Minibinder variants against a Marinobacterium exonuclease domain-containing protein

Target sequence: MDIICLDFEASGLGTSSYPIEVAWRDAGSGEQDSFLIDPQSVPGWTHWDEVAEGIHGLAREELHDQGVTAAAACWRLNRALEGKMVYCDALEFDHFWMRRLYDAAQMRPLFQLRGLEVLLSAVQRQRFLDAIECQDRNHRALDDVADLISALQYAYQKA

Starting binder, 64 residues: MIRRILMRLVKEINERGITDRKVVYRIAKAVYNRITGKASPEASEPLLEAFIRIVFKVFDRENR

Structure prediction before any mutation:
Amino acid sequence: MDIICLDFEASGLGTSSYPIEVAWRDAGSGEQDSFLIDPQSVPGWTHWDEVAEGIHGLAREELHDQGVTAAAACWRLNRALEGKMVYCDALEFDHFWMRRLYDAAQMRPLFQLRGLEVLLSAVQRQRFLDAIECQDRNHRALDDVADLISALQYAYQKA
Amino acid sequence: MIRRILMRLVKEINERGITDRKVVYRIAKAVYNRITGKASPEASEPLLEAFIRIVFKVFDRENR
Repeated sequence: MDIICLDFEASGLGTSSYPIEVAWRDAGSGEQDSFLIDPQSVPGWTHWDEVAEGIHGLAREELHDQGVTAAAACWRLNRALEGKMVYCDALEFDHFWMRRLYDAAQMRPLFQLRGLEVLLSAVQRQRFLDAIECQDRNHRALDDVADLISALQYAYQKA
Repeated sequence: MIRRILMRLVKEINERGITDRKVVYRIAKAVYNRITGKASPEASEPLLEAFIRIVFKVFDRENR
């Protein structure tokens, strides 16, 4: 299966939210990456939602200590994903967070982001949904991408 | 992140036996407003509309 999946963790869901972690995995090659993004690198990235924190489990001091700058994040993603089609679970949200990141860095993404639903027939989508279960709390982005890939593999099985 | 939030919300709705779509809508909107920290988000906000649409996709699938 030659599909790349990507996921963001964010400070929250609204228009003031911003990405704080990104992960991707190429199901074909096994290549992957994940890293934190330091919001202090971007003026005005100050939104913080406690409910979202309960979901992603990341502390603000962890982002400050281990996060890369927005520009470094964009360079790292572009270097790895240039020319690729990259799939995500909820395109409206992941695309919004991608735009927030690239606007902050004053860069352009060199890859395309699409909703993974375009990969699935109606029957395959039902199998995908059956496979995609939120059994873990405080999952990080890399775990979420691995779950997406597993659900896609299950959805593609015919026998 | 977003998938986990939506699954948690729909699971709670179903556990409480809520089937009235107007009630589901109000709950989803209230959760969105709480998570965003906005006192009065506009009803036409594109991310709110996307959130509601996905909630109903999951809700309708689990209650077929």

The site on the target combined an acidic pocket (Asp7, Glu9, Asp144), a hydrophobic patch (Leu13, Phe93, Phe96, Trp97) bordered by Glu92, and a largely polar helical face running from Arg125 to Glu133. The three-helix binder began with its N-terminus in the pocket, its second helix against target Leu13, and its third extending from the patch to the polar face. All structures and outcomes here were computed, and the binding calls express predicted interface quality without experimental support. Each mutant was made from, and compared with, the best binder so far, called the reference.

1. The mutant Ile2→Lys, Ile5→Met, Glu45→Met was predicted to lower affinity. Binder Ile2 had rested against target Leu13 and Phe93, and binder Ile5 against target Leu13 and Ile55, while binder Glu45 had only grazed the surface. The mutant could not be placed reliably. Burying a lysine charge in the hydrophobic patch was a plausible cost, but that edit was not tested alone.

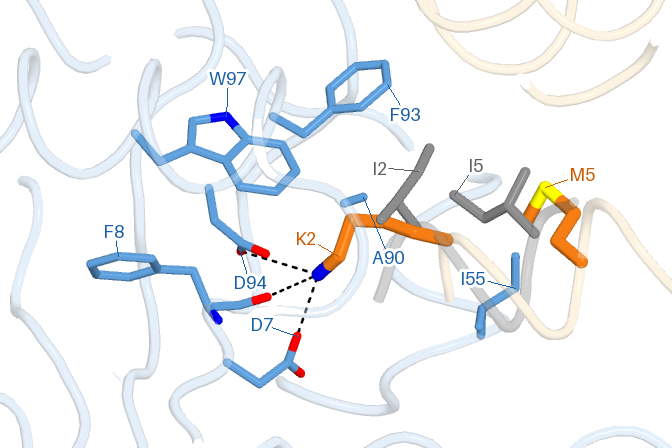
Ile2→Lys and Ile5→Met near target Ile55, Phe93 and Trp97, with old side chains gray, new ones orange and target residues blue. Each close-up shows one of several predicted models, with close polar atoms joined by dashes; the text counts only contacts that most of the models share.

2. With Arg8→Glu and Arg61→His, predicted binding came out stronger, and this mutant became the reference. Binder His61 still lay against target Gln126 and Leu129, but hydrogen-bonded to target Asp130 instead of Gln126. Binder position 8 gave up only a marginal contact, and binder Arg3 lost its salt bridge to target Asp144. The new hydrogen bond may have helped, although the edits could not be separated.

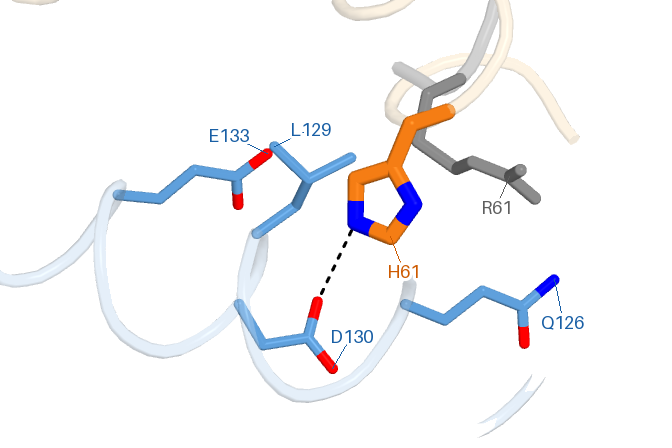
Arg61→His with target Gln126, Leu129, Asp130 and Glu133.

3. With Ile35→Val, Ala50→Ser and Arg64→Lys introduced, computed affinity fell. The shorter Val35 retained target Leu13 and Val51 but no longer reached Asp49, while the other edited positions changed little. Binder Ile54 also left target Phe93, and binder Arg3 switched its salt bridge from target Asp89 to Asp144. Looser packing was a possible cause.

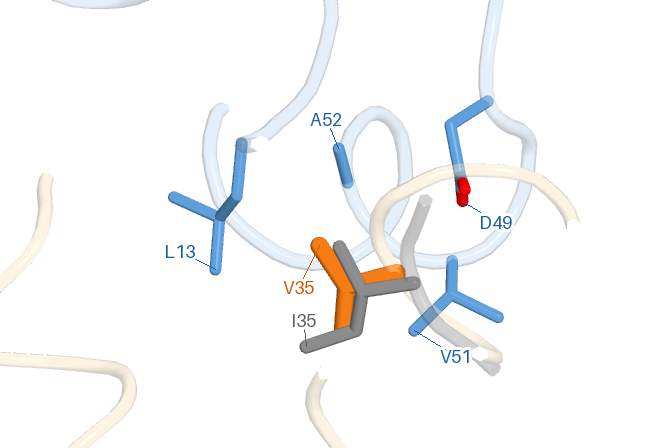
Ile35→Val with target Leu13, Asp49, Val51 and Ala52.

4. Thr36→Ala was modelled as affinity-enhancing and was carried forward. Alanine preserved the contact with target Leu13, and its backbone gained a hydrogen bond to target His47. Binder Arg3 also recovered its salt bridge to target Asp144. The smaller, unbranched side chain may have let the backbone settle closer to the target.

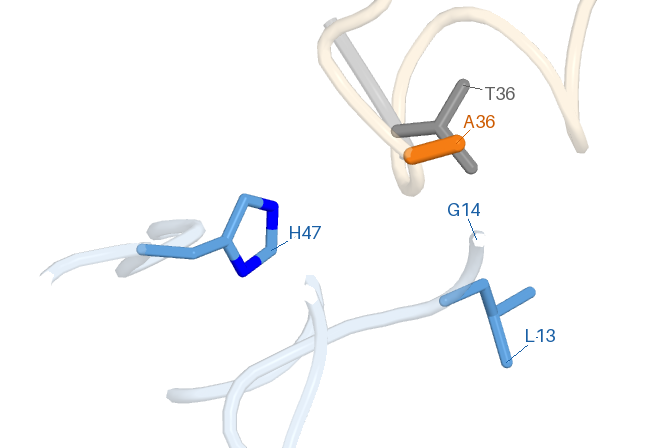
Thr36→Ala with target Leu13, Gly14 and His47.

5. With Arg53→Phe, predicted binding came out weaker than for the reference. The arginine had formed a salt bridge with target Glu92, whereas phenylalanine found no lasting partner. This single edit suggested that the acidic edge of the patch was better served by a positive charge than by an aromatic ring.

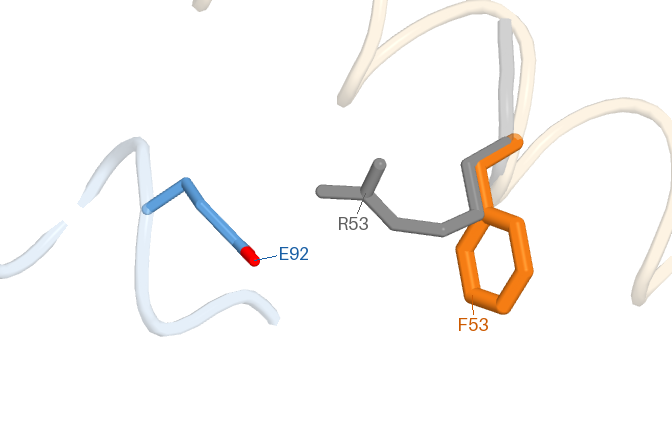
Arg53→Phe with target Glu92.

6. With Ser44→Asn and Lys57→Glu introduced, predicted affinity rose, and both edits were kept. Where serine had only brushed target Thr15, Asn44 hydrogen-bonded to its side chain and backbone. Glu57 replaced a lysine without a stable partner, pairing with target Arg125 and lying against Leu129. Either edit could have supplied the gain, which came despite binder Arg3 losing its salt bridge to target Asp144.

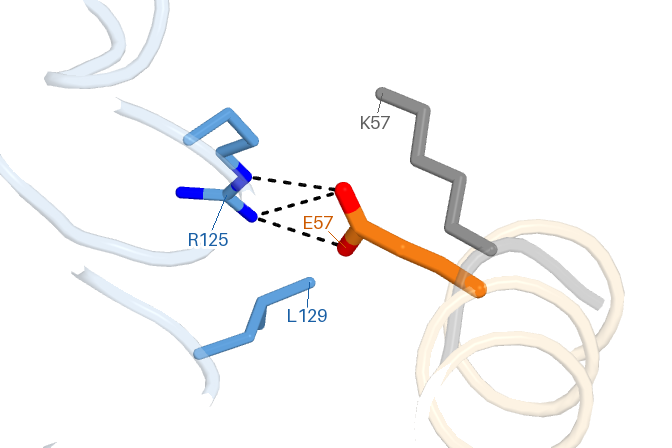
Lys57→Glu with target Arg125 and Leu129.

7. The mutant Leu47→Val, Arg53→Asn was predicted to lower affinity sharply. Binder Leu47 had spanned target Gly14, Phe93 and Phe96, but valine reached only Phe93. Asn53 lost the salt bridge to target Glu92, and binder Met1 lost its backbone hydrogen bond to target Phe8. The losses in packing and charge pairing probably compounded each other.

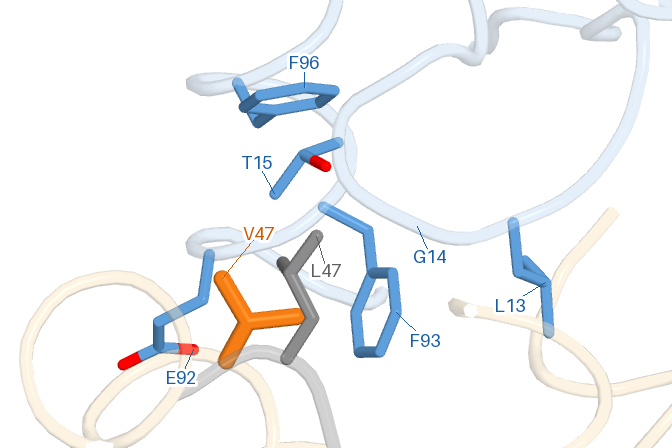
Leu47→Val with target Gly14, Glu92, Phe93 and Phe96.

8. With Arg4→Glu, Ala36→Gly and Asn44→Tyr, modelled binding came out far weaker. Binder Arg4 had formed salt bridges with target Glu9 and Asp144, both of which would be expected to repel glutamate. The binder shifted, no edited residue held a stable contact, and binder Met1 lost its hydrogen bonds to target Asp7 and Phe8. Charge reversal was a likely cause, though a flexible glycine and the lost bonds to target Thr15 may have contributed.

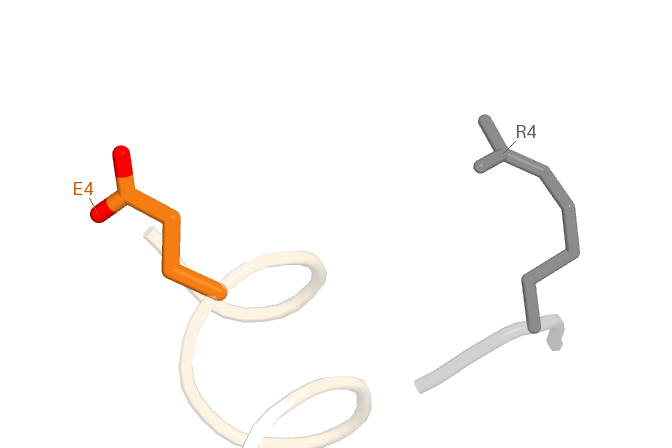
Arg4→Glu, with the reference binder superimposed on the mutant's pose.

9. With Ala50→Arg, Ile54→Ala and Arg64→Asn introduced, computed affinity fell. Arg50 added a salt bridge to target Glu92, but Asn64 gave one up at target Asp130, and Ala54 lost a faint contact with target Ala90. Binder Tyr32 also lost its hydrogen bond to the target Leu13 backbone. The new charge pair apparently did not offset these changes.

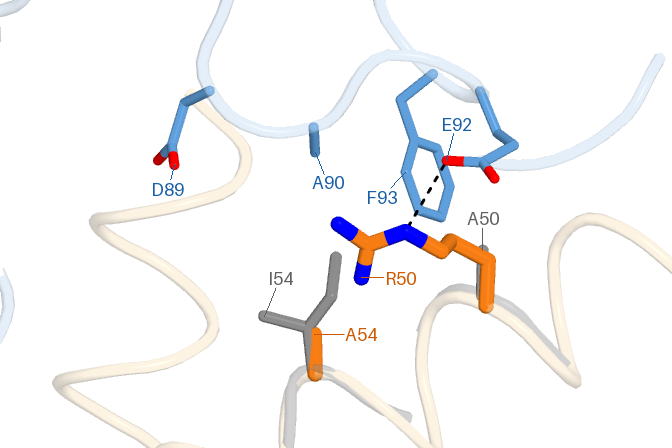
Ala50→Arg and Ile54→Ala with target Asp89, Ala90, Glu92 and Phe93.

10. The mutant Met1→Asp, Arg4→Met, Glu62→Tyr was modelled as strongly affinity-lowering. Binder Met1 had hydrogen-bonded through its backbone in the pocket while nestling against target Glu9, Ala10 and Trp97, and binder Glu62 had adjoined target Glu133. No dependable binding mode emerged. Adding an acid while removing the arginine's positive charge probably made the N-terminal region a poor match for the acidic pocket.

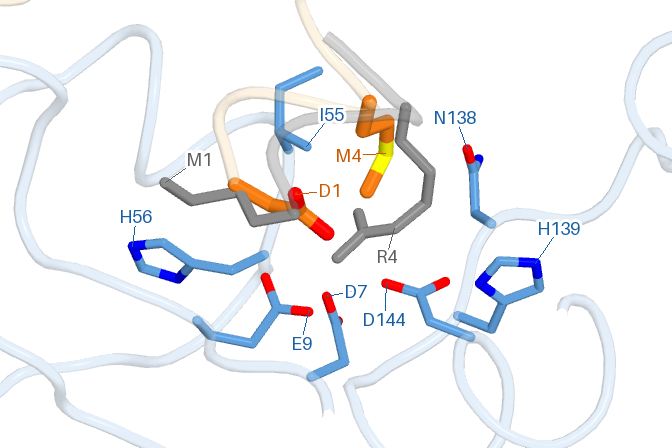
Met1→Asp and Arg4→Met, overlaid on the reference pose, with target Asp7, Glu9, His139 and Asp144.

11. With Ile2→Val, Tyr32→Phe and Ile35→Met, predicted binding came out stronger, giving a new reference. Val2 exchanged target Leu13 for Trp97 while keeping Ala90 and Phe93. Phe32 lost the hydrogen bond to target Leu13 but added contact with Gly14. Met35 reached target Ala52 in place of Gly12, and its backbone bonded to target Leu13 and His47. Binder Arg34 also gained a salt bridge to target Asp49. Together, these conservative edits seemed to refine the fit around the patch.

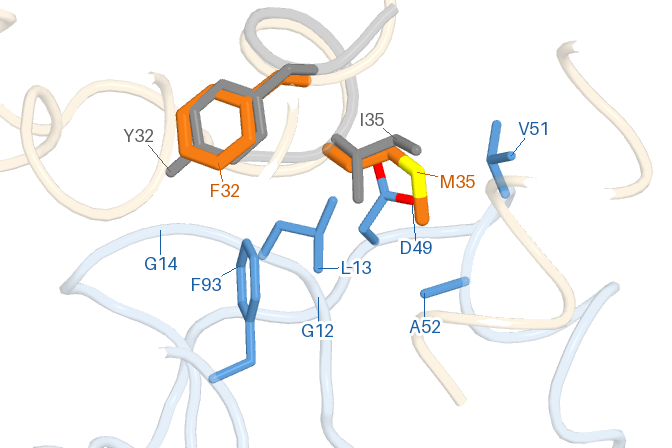
Ile35→Met and Tyr32→Phe with target Leu13, Gly14, Asp49, Ala52 and Phe93.

12. With Met1→Glu, Phe32→Leu and His61→Phe introduced, predicted affinity fell steeply. The mutant's placement was too uncertain to assign contacts. An acid at binder position 1 again seemed ill suited to the pocket, but the edits also removed the ring beside target Phe93 and the histidine that had hydrogen-bonded to target Gln126 and Asp130.

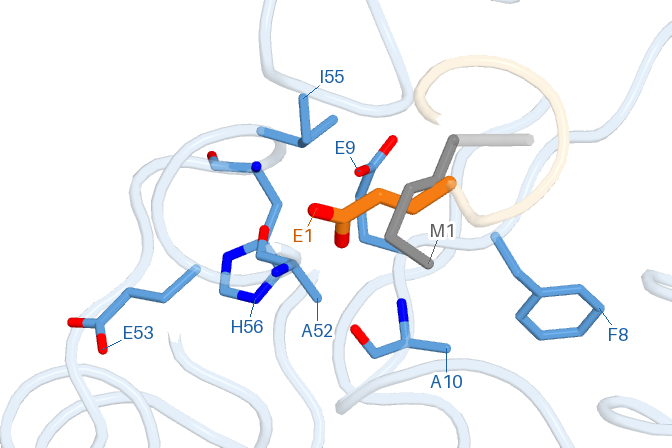
Met1→Glu, overlaid on the reference pose, with target Phe8, Glu9 and Ala10.

13. Glu62→Ala was predicted to preserve affinity and was not adopted. The glutamate had leaned on target Glu133 despite their like charges, whereas alanine hardly reached it. Relief of repulsion may have balanced lost packing, or the position may simply have mattered little.

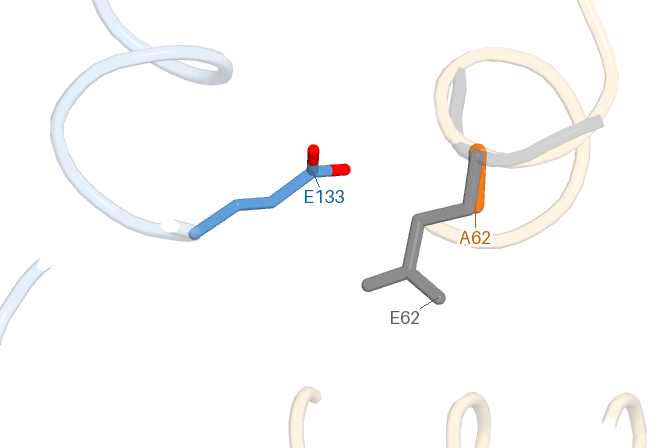
Glu62→Ala with target Glu133.

14. With Val23→Glu, Arg34→Gln and Glu62→Arg, computed binding came out about equal to that of the reference, which was retained. Binder position 23 stayed out of the interface. Gln34 lost the salt bridge to target Asp49, while Arg62 made one with target Glu133. These changes may have cancelled, or neither pair contributed much.

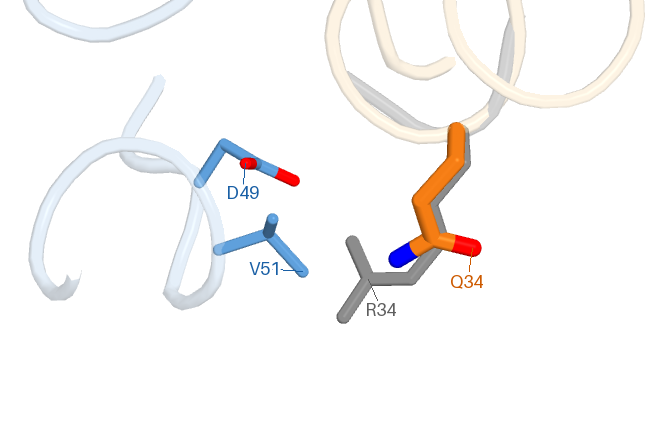
Arg34→Gln with target Asp49 and Val51.

15. With Met1→Tyr, Leu47→Asn and Phe51→Ile introduced, modelled affinity dropped greatly. Tyr1 still occupied the pocket, though without the backbone bond to target Phe8. Polar Asn47 bonded to the target Leu13 backbone but lost Gly14, Glu92 and Phe96, and Ile51 no longer touched target Leu13. Binder Phe32 also parted from target Phe93. Poorer coverage of the patch was a reasonable explanation, though no edit was isolated.

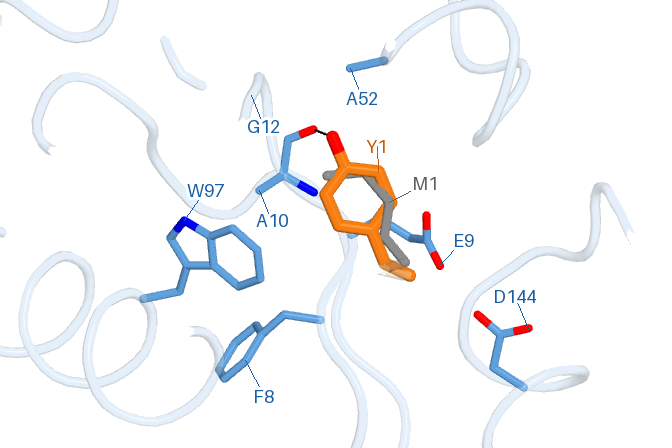
Met1→Tyr with target Phe8, Glu9, Ala10, Trp97 and Asp144.

16. The mutant Val2→Trp, Leu47→Val was predicted to lower affinity by a wide margin. Trp2 kept the earlier contacts and added target Asp89, but Val47 again reached only target Phe93, a residue that binder Phe32 no longer touched. Every mutant replacing binder Leu47 fared much worse, suggesting that its reach mattered, although it was never edited alone and the bulky tryptophan may also have interfered.

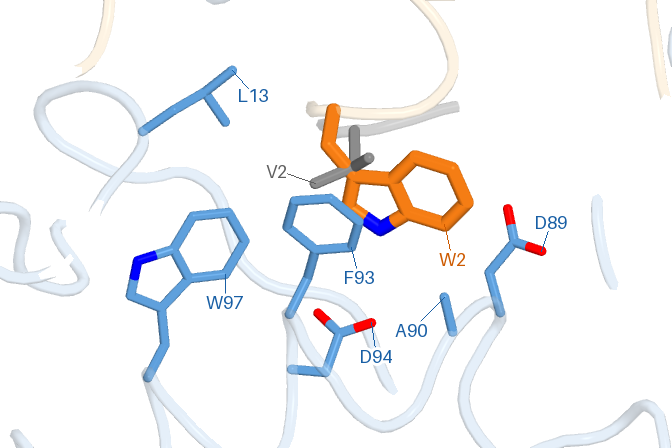
Val2→Trp with target Asp89, Ala90, Phe93 and Trp97.

The best design overall was mutant 11, predicted to bind far better than the start and modelled with a confident interface. It carried Ile2→Val, Arg8→Glu, Tyr32→Phe, Ile35→Met, Thr36→Ala, Ser44→Asn, Lys57→Glu and Arg61→His.

Final binder: MVRRILMELVKEINERGITDRKVVYRIAKAVFNRMAGKASPEANEPLLEAFIRIVFEVFDHENR

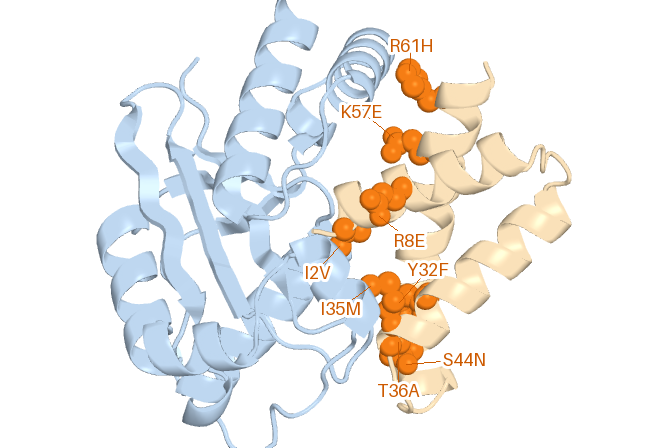
The final complex, with the target pale blue, the binder pale orange and side chains that differ from the start as orange spheres.

At the acidic pocket, the predictions favored binder Met1, with its backbone hydrogen-bonded and its side chain packed, and binder Arg4 paired with target Glu9 and Asp144. Around the hydrophobic patch they favored nonpolar binder residues (Val2, Ile5, Phe32, Met35, Leu47 and Phe51) and a small alanine at position 36. At the edges they favored complementary polar groups on the binder: Asn44 for target Thr15, Arg53 for target Glu92, Glu57 for target Arg125, and His61 for target Gln126 and Asp130. Binder position 62 tolerated acidic, neutral and basic side chains. The predictions disfavored acids at binder positions 1 and 4, lysine or tryptophan at 2, shorter or polar residues at 47, and loss of the positive charge at 53, although only the last of these was tested by a single edit.